A phenylalanine on a loop stands out among the many cysteines of this site on the target, a YHS domain-containing protein. The binder is an 84-residue helical minibinder. Every structure and binding effect here is computed rather than measured.

Target sequence: METPICPACGCSLVRLGITNQKAVQHNHAGKQYWFCCKGCLELFITDPESCLTETAGLTVCPVCLAEKPVNATVIMDFNGKPVAFCRCPHCLDVFNKDPHYFIARLAWQTDYAGVFGENMGCCGK

Starting binder: GIQEKFDAFRRFMKKHMPEEAEDIERIMRRIRRSPFPQFIMKLHLMDVLHDSEELGVSLAEIEEMARALGFDVEEFYRDFAAQQ

Predicted structure:
């Protein structure tokens, strides 16, 4: 599964620590989208094409979890698949210490609690 | 108020990332429409801190921006450190 990015705010749900169970889901034009909260879903429903335009082409660094357009990233090959990193060389070094973990985390397959921990909620601080 | 914070943050990003002007405007549009805009600005400022050596942004400049956005600087650093 690819990293879910909220199409309203542009934040990855992994970075926010929002689990599949807590994420708000909505189908739009035959495609499934995940939102960090109901407020972001309400914003999306108001103008879905604008939200999709503003978040188009975002990728997520597997280590720092920053959401960046692909042209602001460094693409590295990992087992024949491209992985987009932020430009920080530290992130690549950290990734190489445990690549399978960071790929699994990015794919929403770990119990990572997000950058602010369990109390993140939809109103993040 | 909040509009002053948006304008200050936009100027800060354009000052330090001038070649990314279109991406900055996309970020600002998401911030301005968001139900929790200060949270999104905090995340982006943490990204600037992460890239600060490459961007040439001093810690003092980041702290000044954090205070201008209404963040507690010690909390901001704690949140950044917890990021991984």
């Amino acid at each position: 599964m690819e990293t879910p990015i909220c199409p309203a705010c542009g934040c990855s749900l992994v970075r926010l620590g929002i689990t599949n169970q807590k994420a708000v889901q909505h189908n739009h034009a035959g495609k499934q989208y995940w939102f960090c909260c109901k407020g972001c879903l309400e914003l999306f429903i108001t103008d879905p094409e604008s939200c999709l335009t503003e978040t188009a082409g975002l990728t997520v660094c597997p280590v720092c979890l920053a959401e960046k357009p692909v042209n602001a990233t460094v693409i590295m090959d990992f087992n024949g698949k491209p992985v987009a990193f932020c430009r920080c060389p530290h992130c690549l070094d950290v990734f190489n210490k445990d690549p399978h973990y960071f790929i699994a985390r990015l794919a929403w397959q770990t119990d990572y609690a997000g950058v602010f921990g369990e109390n993140m909620g939809c109103c993040g601080k | 108020g909040i509009q002053e914070k948006f304008d200050a943050f936009r100027r800060f990003m354009k000052k330090h990332m001038p070649e990314e002007a279109e991406d900055i405007e996309r970020i600002m549009r998401r911030i301005r429409r968001s139900p929790f805009p200060q949270f999104i600005m905090k995340l982006h400022l943490m990204d600037v801190l992460h890239d600060s050596e490459e961007l040439g942004v001093s810690l003092a400049e980041i702290e000044e921006m954090a205070r201008a956005l209404g963040f507690d600087v010690e909390e901001f650093y704690r949140d950044f450190a917890a990021q991984q």

That phenylalanine is target F116, and the binder's third helix lies against it. Target residues are always marked as such, and all others are the binder's. Each trial makes swaps in the template, the best design so far.

## Trial 1: R26F/R33H

Q: Is the R26F/R33H variant predicted to be a poorer binder than the starting template?

A: Yes, a poorer binder. In helix 2, R26 hydrogen-bonds to the backbone of target T53, E54 and A56. Phenylalanine rests against target E54, L58 and P69 but cannot donate those bonds. H33 also gives up arginine's hydrogen bond to target S50, so lost polar contacts may explain the decline.

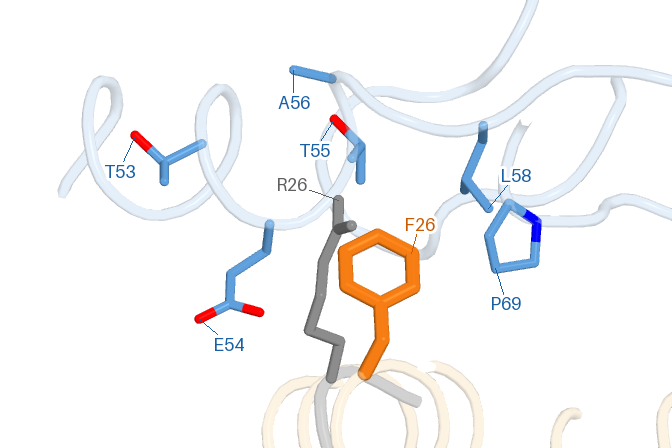
R26F beside target E54, L58 and P69, with the old side chain gray, the new one orange and target residues blue. In every panel, a dashed line is a polar contact in that particular model; the description keeps to bonds found in a majority of the models.

## Trial 2: K42Y/L43D

Q: Would the K42Y/L43D variant outcompete the template for the target?

A: No, it is predicted to lose badly. In the template, K42 and L43 of helix 3 both lie against target F116, and L43 also meets target R15. The variant cannot be placed reliably, so its contacts are unknown. A carboxylate in this greasy spot is plausibly costly.

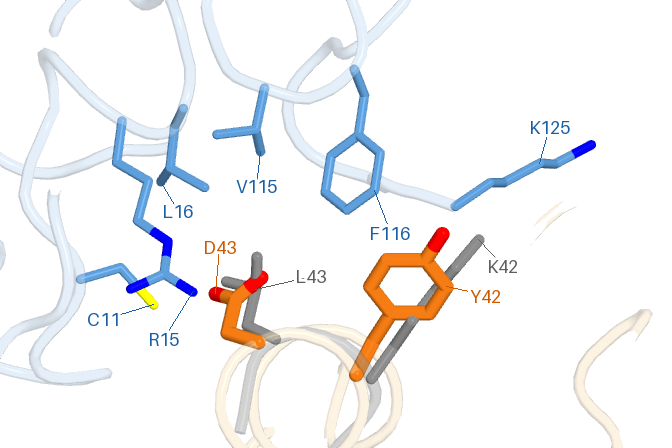
K42Y/L43D laid onto the template's pose, near target R15 and F116.

## Trial 3: F39Q/D47Y

Q: Is binding lost with F39Q/D47Y?

A: Yes, predicted binding declines. In helix 3, F39 nestles against target L16, F116, M120 and K125, while D47 forms a salt bridge with target R15. Tyrosine lacks the charge for that bridge, but with no trustworthy pose for the variant, the cause stays open.

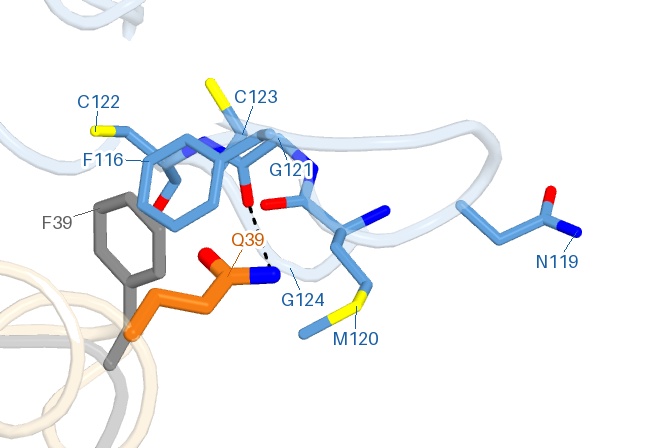
F39Q near target F116, M120 and C122.

## Trial 4: F36H/F39Q

Q: Does F36H/F39Q give better affinity than the template has?

A: Yes, better predicted affinity, and this becomes the template. In the loop before helix 3, H36 keeps target C36 and C122 and trades target C37 and C40 for target C9 and C123. Q39 still touches target L16 and F116. A smaller, polar ring may suit these cysteines. Since F39Q also appears in trial 3, D47Y is the likelier liability there.

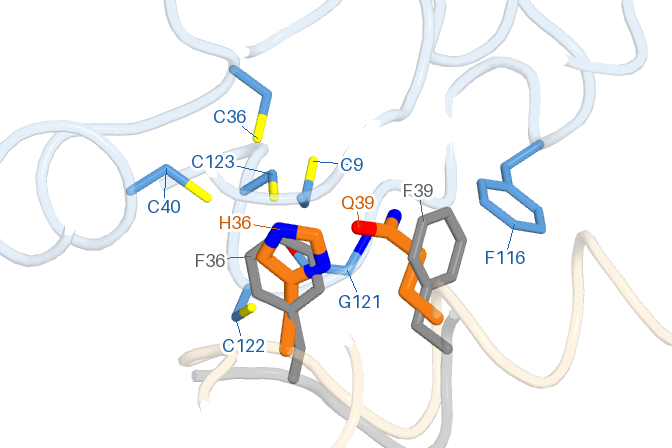
F36H/F39Q among target C9, C36, F116 and C122.

## Trial 5: S34L/H50F

Q: Is the S34L/H50F variant a poorer binder than the template?

A: Yes, it is modelled as poorer. F50 touches target C64, C88 and C91 just as histidine does, though without its polar nitrogens. In the loop, L34 reaches target C9, but neighboring P35 leaves target G39 and C40. The bulkier residue may unseat the loop.

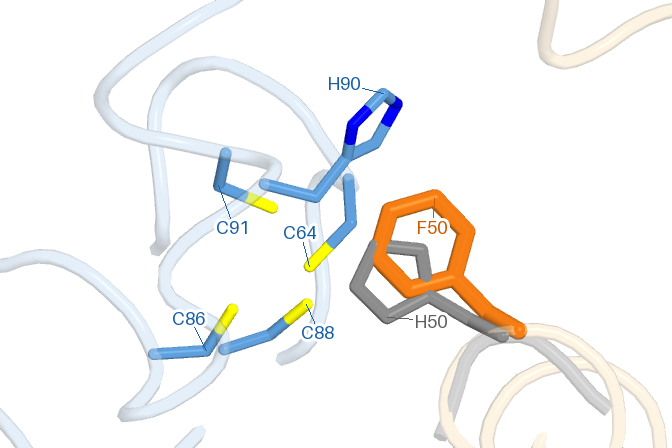
H50F beside target C64, C88 and C91.

## Trial 6: M46F/D51E

Q: Would the M46F/D51E variant outcompete the template?

A: Plausibly not; the predictions look evenly matched, and the template stays. Both helix 3 positions keep their jobs. F46 leans on target V115 as methionine does, and E51 preserves the salt bridge to target K68, suggesting that charge matters more than length there.

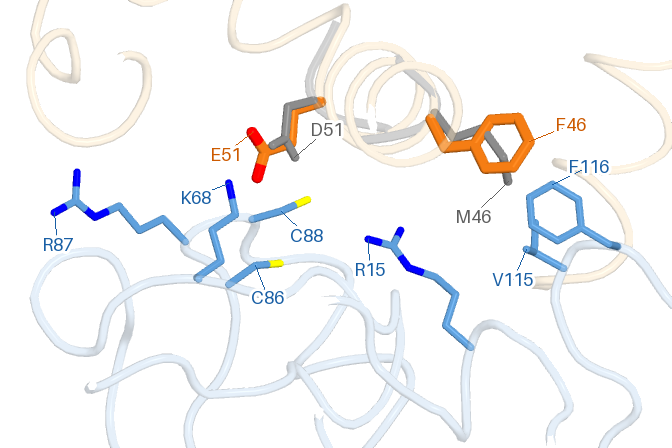
M46F/D51E near target K68 and V115.

## Trial 7: I40M/K42A

Q: Is binding lost with I40M/K42A?

A: No, predicted binding improves, and both swaps are carried forward. In helix 3, I40 touches target C9, whereas the longer, flexible methionine also reaches target C11. A42 still meets target F116, so lysine's charge seems dispensable. Elsewhere, F71 and E75 pick up target C122 as H36 releases it. Either swap could be responsible for the gain.

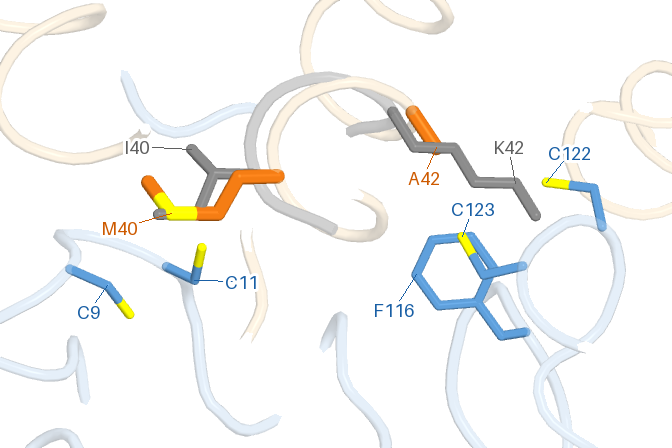
I40M/K42A with target C9, C11 and F116.

## Trial 8: P35G/Q39R

Q: Does P35G/Q39R improve on the template's affinity?

A: No, computed affinity is poorer. P35 sits against target G39 and C40, while glycine scarcely reaches the target and probably loosens the loop. R39 keeps target F116 and hydrogen-bonds to the backbone of target G121, but gives up glutamine's contacts with target M120 and C123.

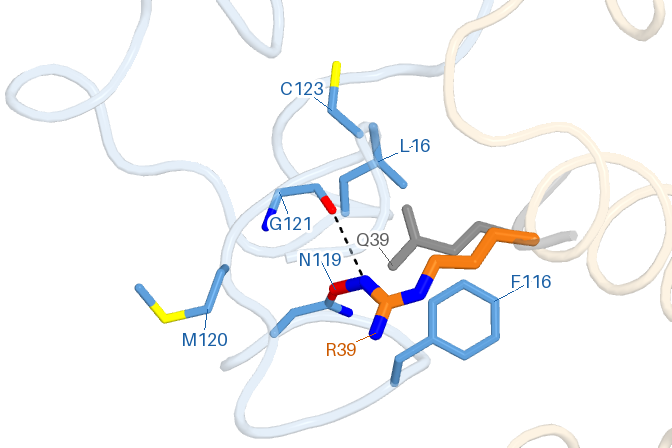
Q39R near target F116, M120 and G121.

## Trial 9: R33Y/H36V

Q: Is the R33Y/H36V variant a poorer binder than the template?

A: Yes, it is predicted to be far poorer. Y33 lies against target L43 but loses arginine's hydrogen bond to the backbone of target A8. H36 touches target C9 and C36, whereas valine makes no lasting contact, perhaps because it is too short.

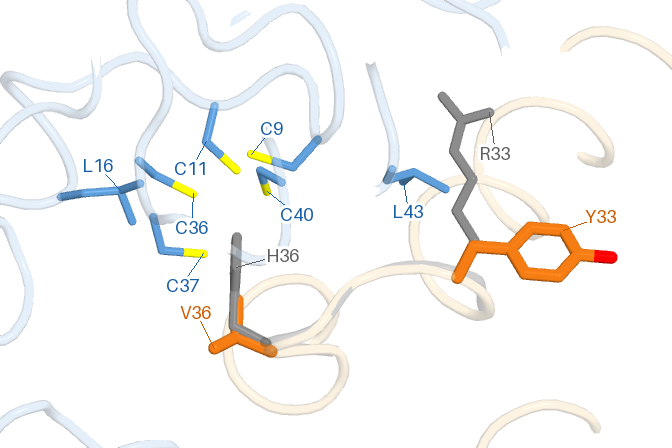
R33Y/H36V near target C9, C36 and L43.

## Trial 10: S34Q/D79F

Q: Would the S34Q/D79F variant outcompete the template?

A: No, it is expected to lose. In helix 5, D79 touches target F116 and G121 and hydrogen-bonds to the backbone of target C122. Phenylalanine keeps only target F116. Q34 merely grazes the target, and P35 leaves target G39 and C40 as in trial 5, hinting that position 34 has little room.

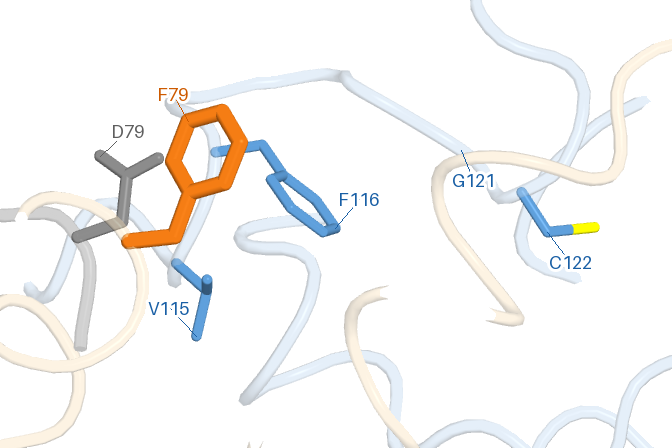
D79F beside target F116, G121 and C122.

## Trial 11: R26N/Q39F

Q: Is binding lost with R26N/Q39F?

A: Yes, modelled binding declines. Position 26 only brushes target E54 with either side chain. Restoring F39 keeps target F116 but exchanges target M120 and C123 for target L16 and C122, while H36 slips off target C9 and C36. The large ring may crowd the histidine.

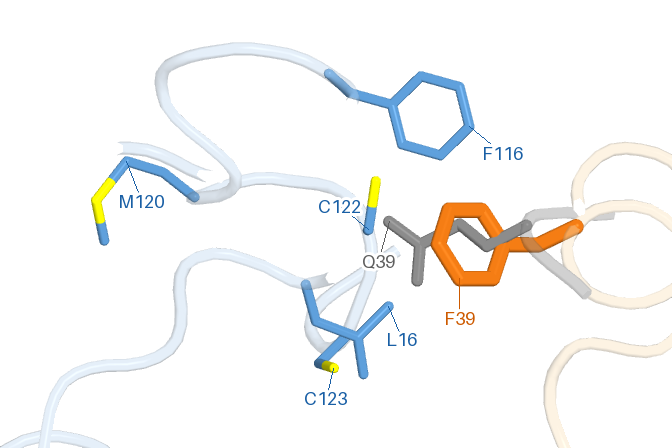
Q39F among target L16, F116 and M120.

## Trial 12: M40Y/D79M

Q: Does M40Y/D79M give better affinity than the template has?

A: No, much poorer predicted affinity. Y40 retains target C9 and C11, but H36 shifts from target C9 and C36 toward target C122 and C123, possibly displaced by the rigid ring. M79 also loses aspartate's hydrogen bond to target C122.

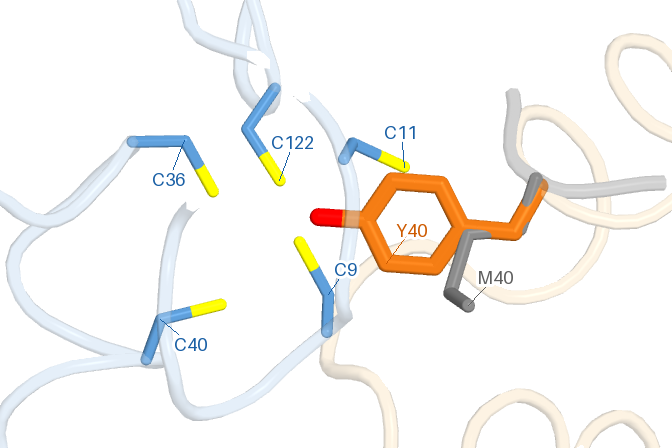
M40Y beside target C9 and C11.

## Trial 13: F71L/D79I

Q: Is the F71L/D79I variant a poorer binder than the template?

A: No, it is predicted to be equivalent, and the template stays. Loop residue L71 loses phenylalanine's contacts with target C122 and C123. I79 rests on target V115 and F116 without aspartate's hydrogen bond. These lost contacts may matter little, or the new packing may offset them.

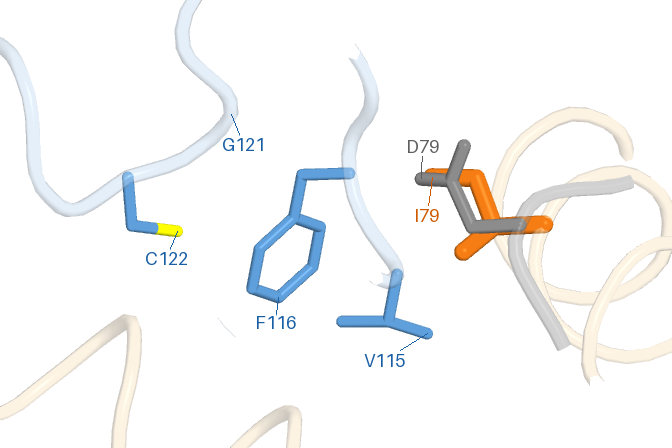
D79I near target V115, F116 and C122.

## Trial 14: P35K/H36D

Q: Would the P35K/H36D variant outcompete the template?

A: No, it is expected to lose by a wide margin. K35 gains a salt bridge to target E42, and D36 bonds backbone to backbone with target C122. However, these positions let go of target C9, C36 and C40. The new polar bonds apparently cannot replace the fit of proline and histidine.

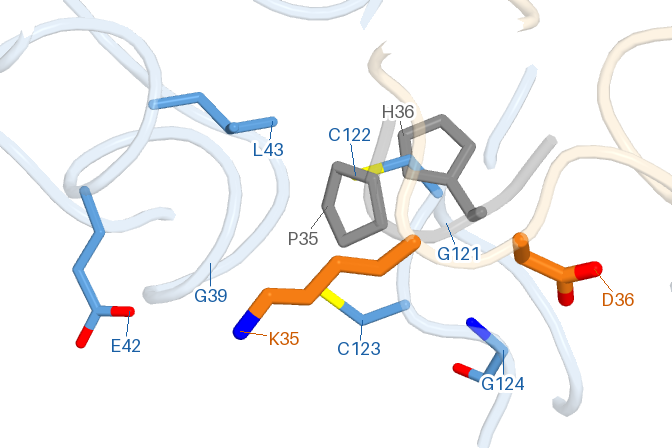
P35K/H36D near target E42, C122 and C123.

## Trial 15: R33K/F80Y

Q: Is binding lost with R33K/F80Y?

A: No, predicted binding strengthens, and this becomes the template. The swapped residues' own contacts do not explain it. K33 loses the hydrogen bond to target A8 and only skims target L43 and S50, while position 80 in helix 5 has no stable contact before or after. The benefit may be indirect, as H36 gains target C123 and binder L43 gains a backbone hydrogen bond to target R15.

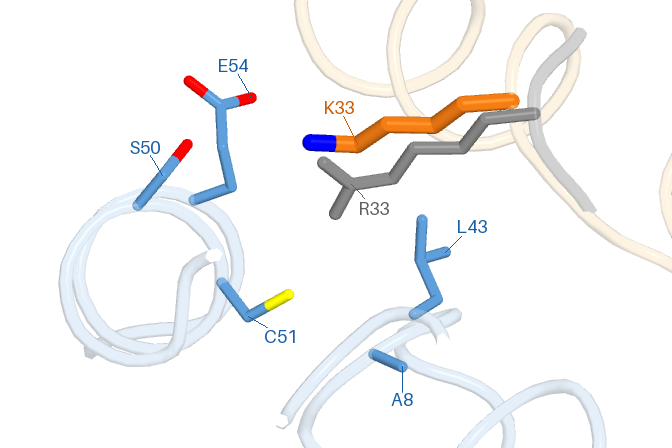
R33K near target A8, L43 and S50.

## Trial 16: H36M/D79F

Q: Does H36M/D79F improve on the template's affinity?

A: No, modelled affinity is poorer. Position 36 moves from target C9, C36 and C123 to target C11, L16 and C122, so flexible methionine seems not to fill histidine's niche. F79 touches target F116 as aspartate does, while binder L43 loses its hydrogen bond to target R15.

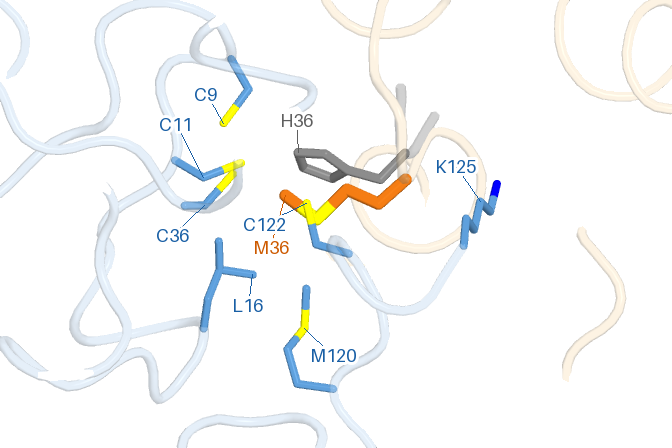
H36M among target C9, C11, L16 and C36.

## Trial 17: K33S/D79A

Q: Is the K33S/D79A variant a poorer binder than the template?

A: Yes, far poorer by prediction. Position 33 stays marginal, and A79 touches target V115 in place of target F116. Elsewhere, the salt bridge to target E54 passes from R29 to R30, M40 leaves target C11, and binder L43 loses its bond to target R15. Shortening both side chains may let the binder shift.

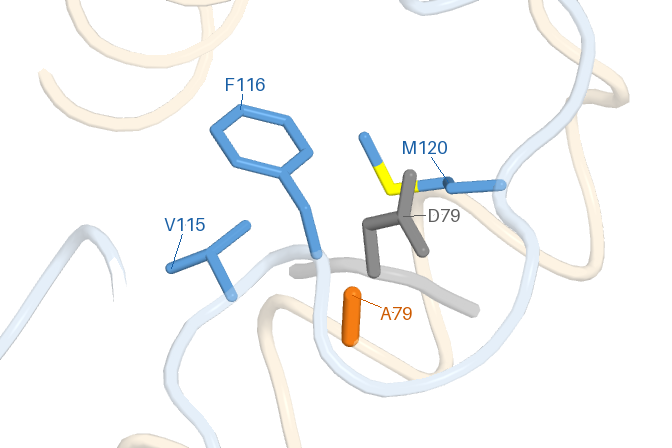
D79A beside target V115 and F116.

## What the target wants

The best design comes from trial 15. It carries R33K/F36H/F39Q/I40M/K42A/F80Y and is predicted, with a confidently modelled interface, to bind far better than the start.

Final binder: GIQEKFDAFRRFMKKHMPEEAEDIERIMRRIRKSPHPQQMMALHLMDVLHDSEELGVSLAEIEEMARALGFDVEEFYRDYAAQQ

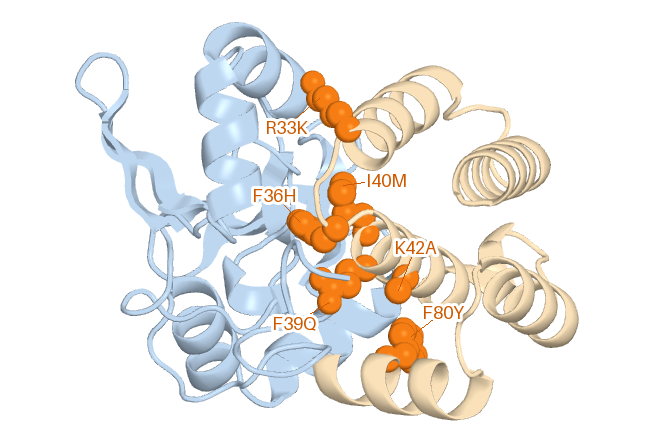
The final complex, with the target pale blue, the binder pale orange and side chains that differ from the start as orange spheres.

The predictions favor an interface carried by helix 3 and the loop before it, though paired swaps leave individual credit uncertain. The target's cysteines suit rigid P35, the compact polar rings of H36 and H50, and flexible M40. Target F116 is met by neutral Q39, small A42 and hydrophobic binder L43, and target V115 by a nonpolar residue at 46. Salt bridges join R29 to target E54, D47 to target R15, and either acid at 51 to target K68.

The predictions argue against enlarging S34, replacing P35 or H36, and putting arginine or phenylalanine at 39, tyrosine at 40 or 47, or an acid at 43. Position 33 fares best with a long, basic side chain. At 79, aspartate is the safer choice and isoleucine appears tolerated, while phenylalanine, methionine and alanine appear only in designs predicted to bind more weakly.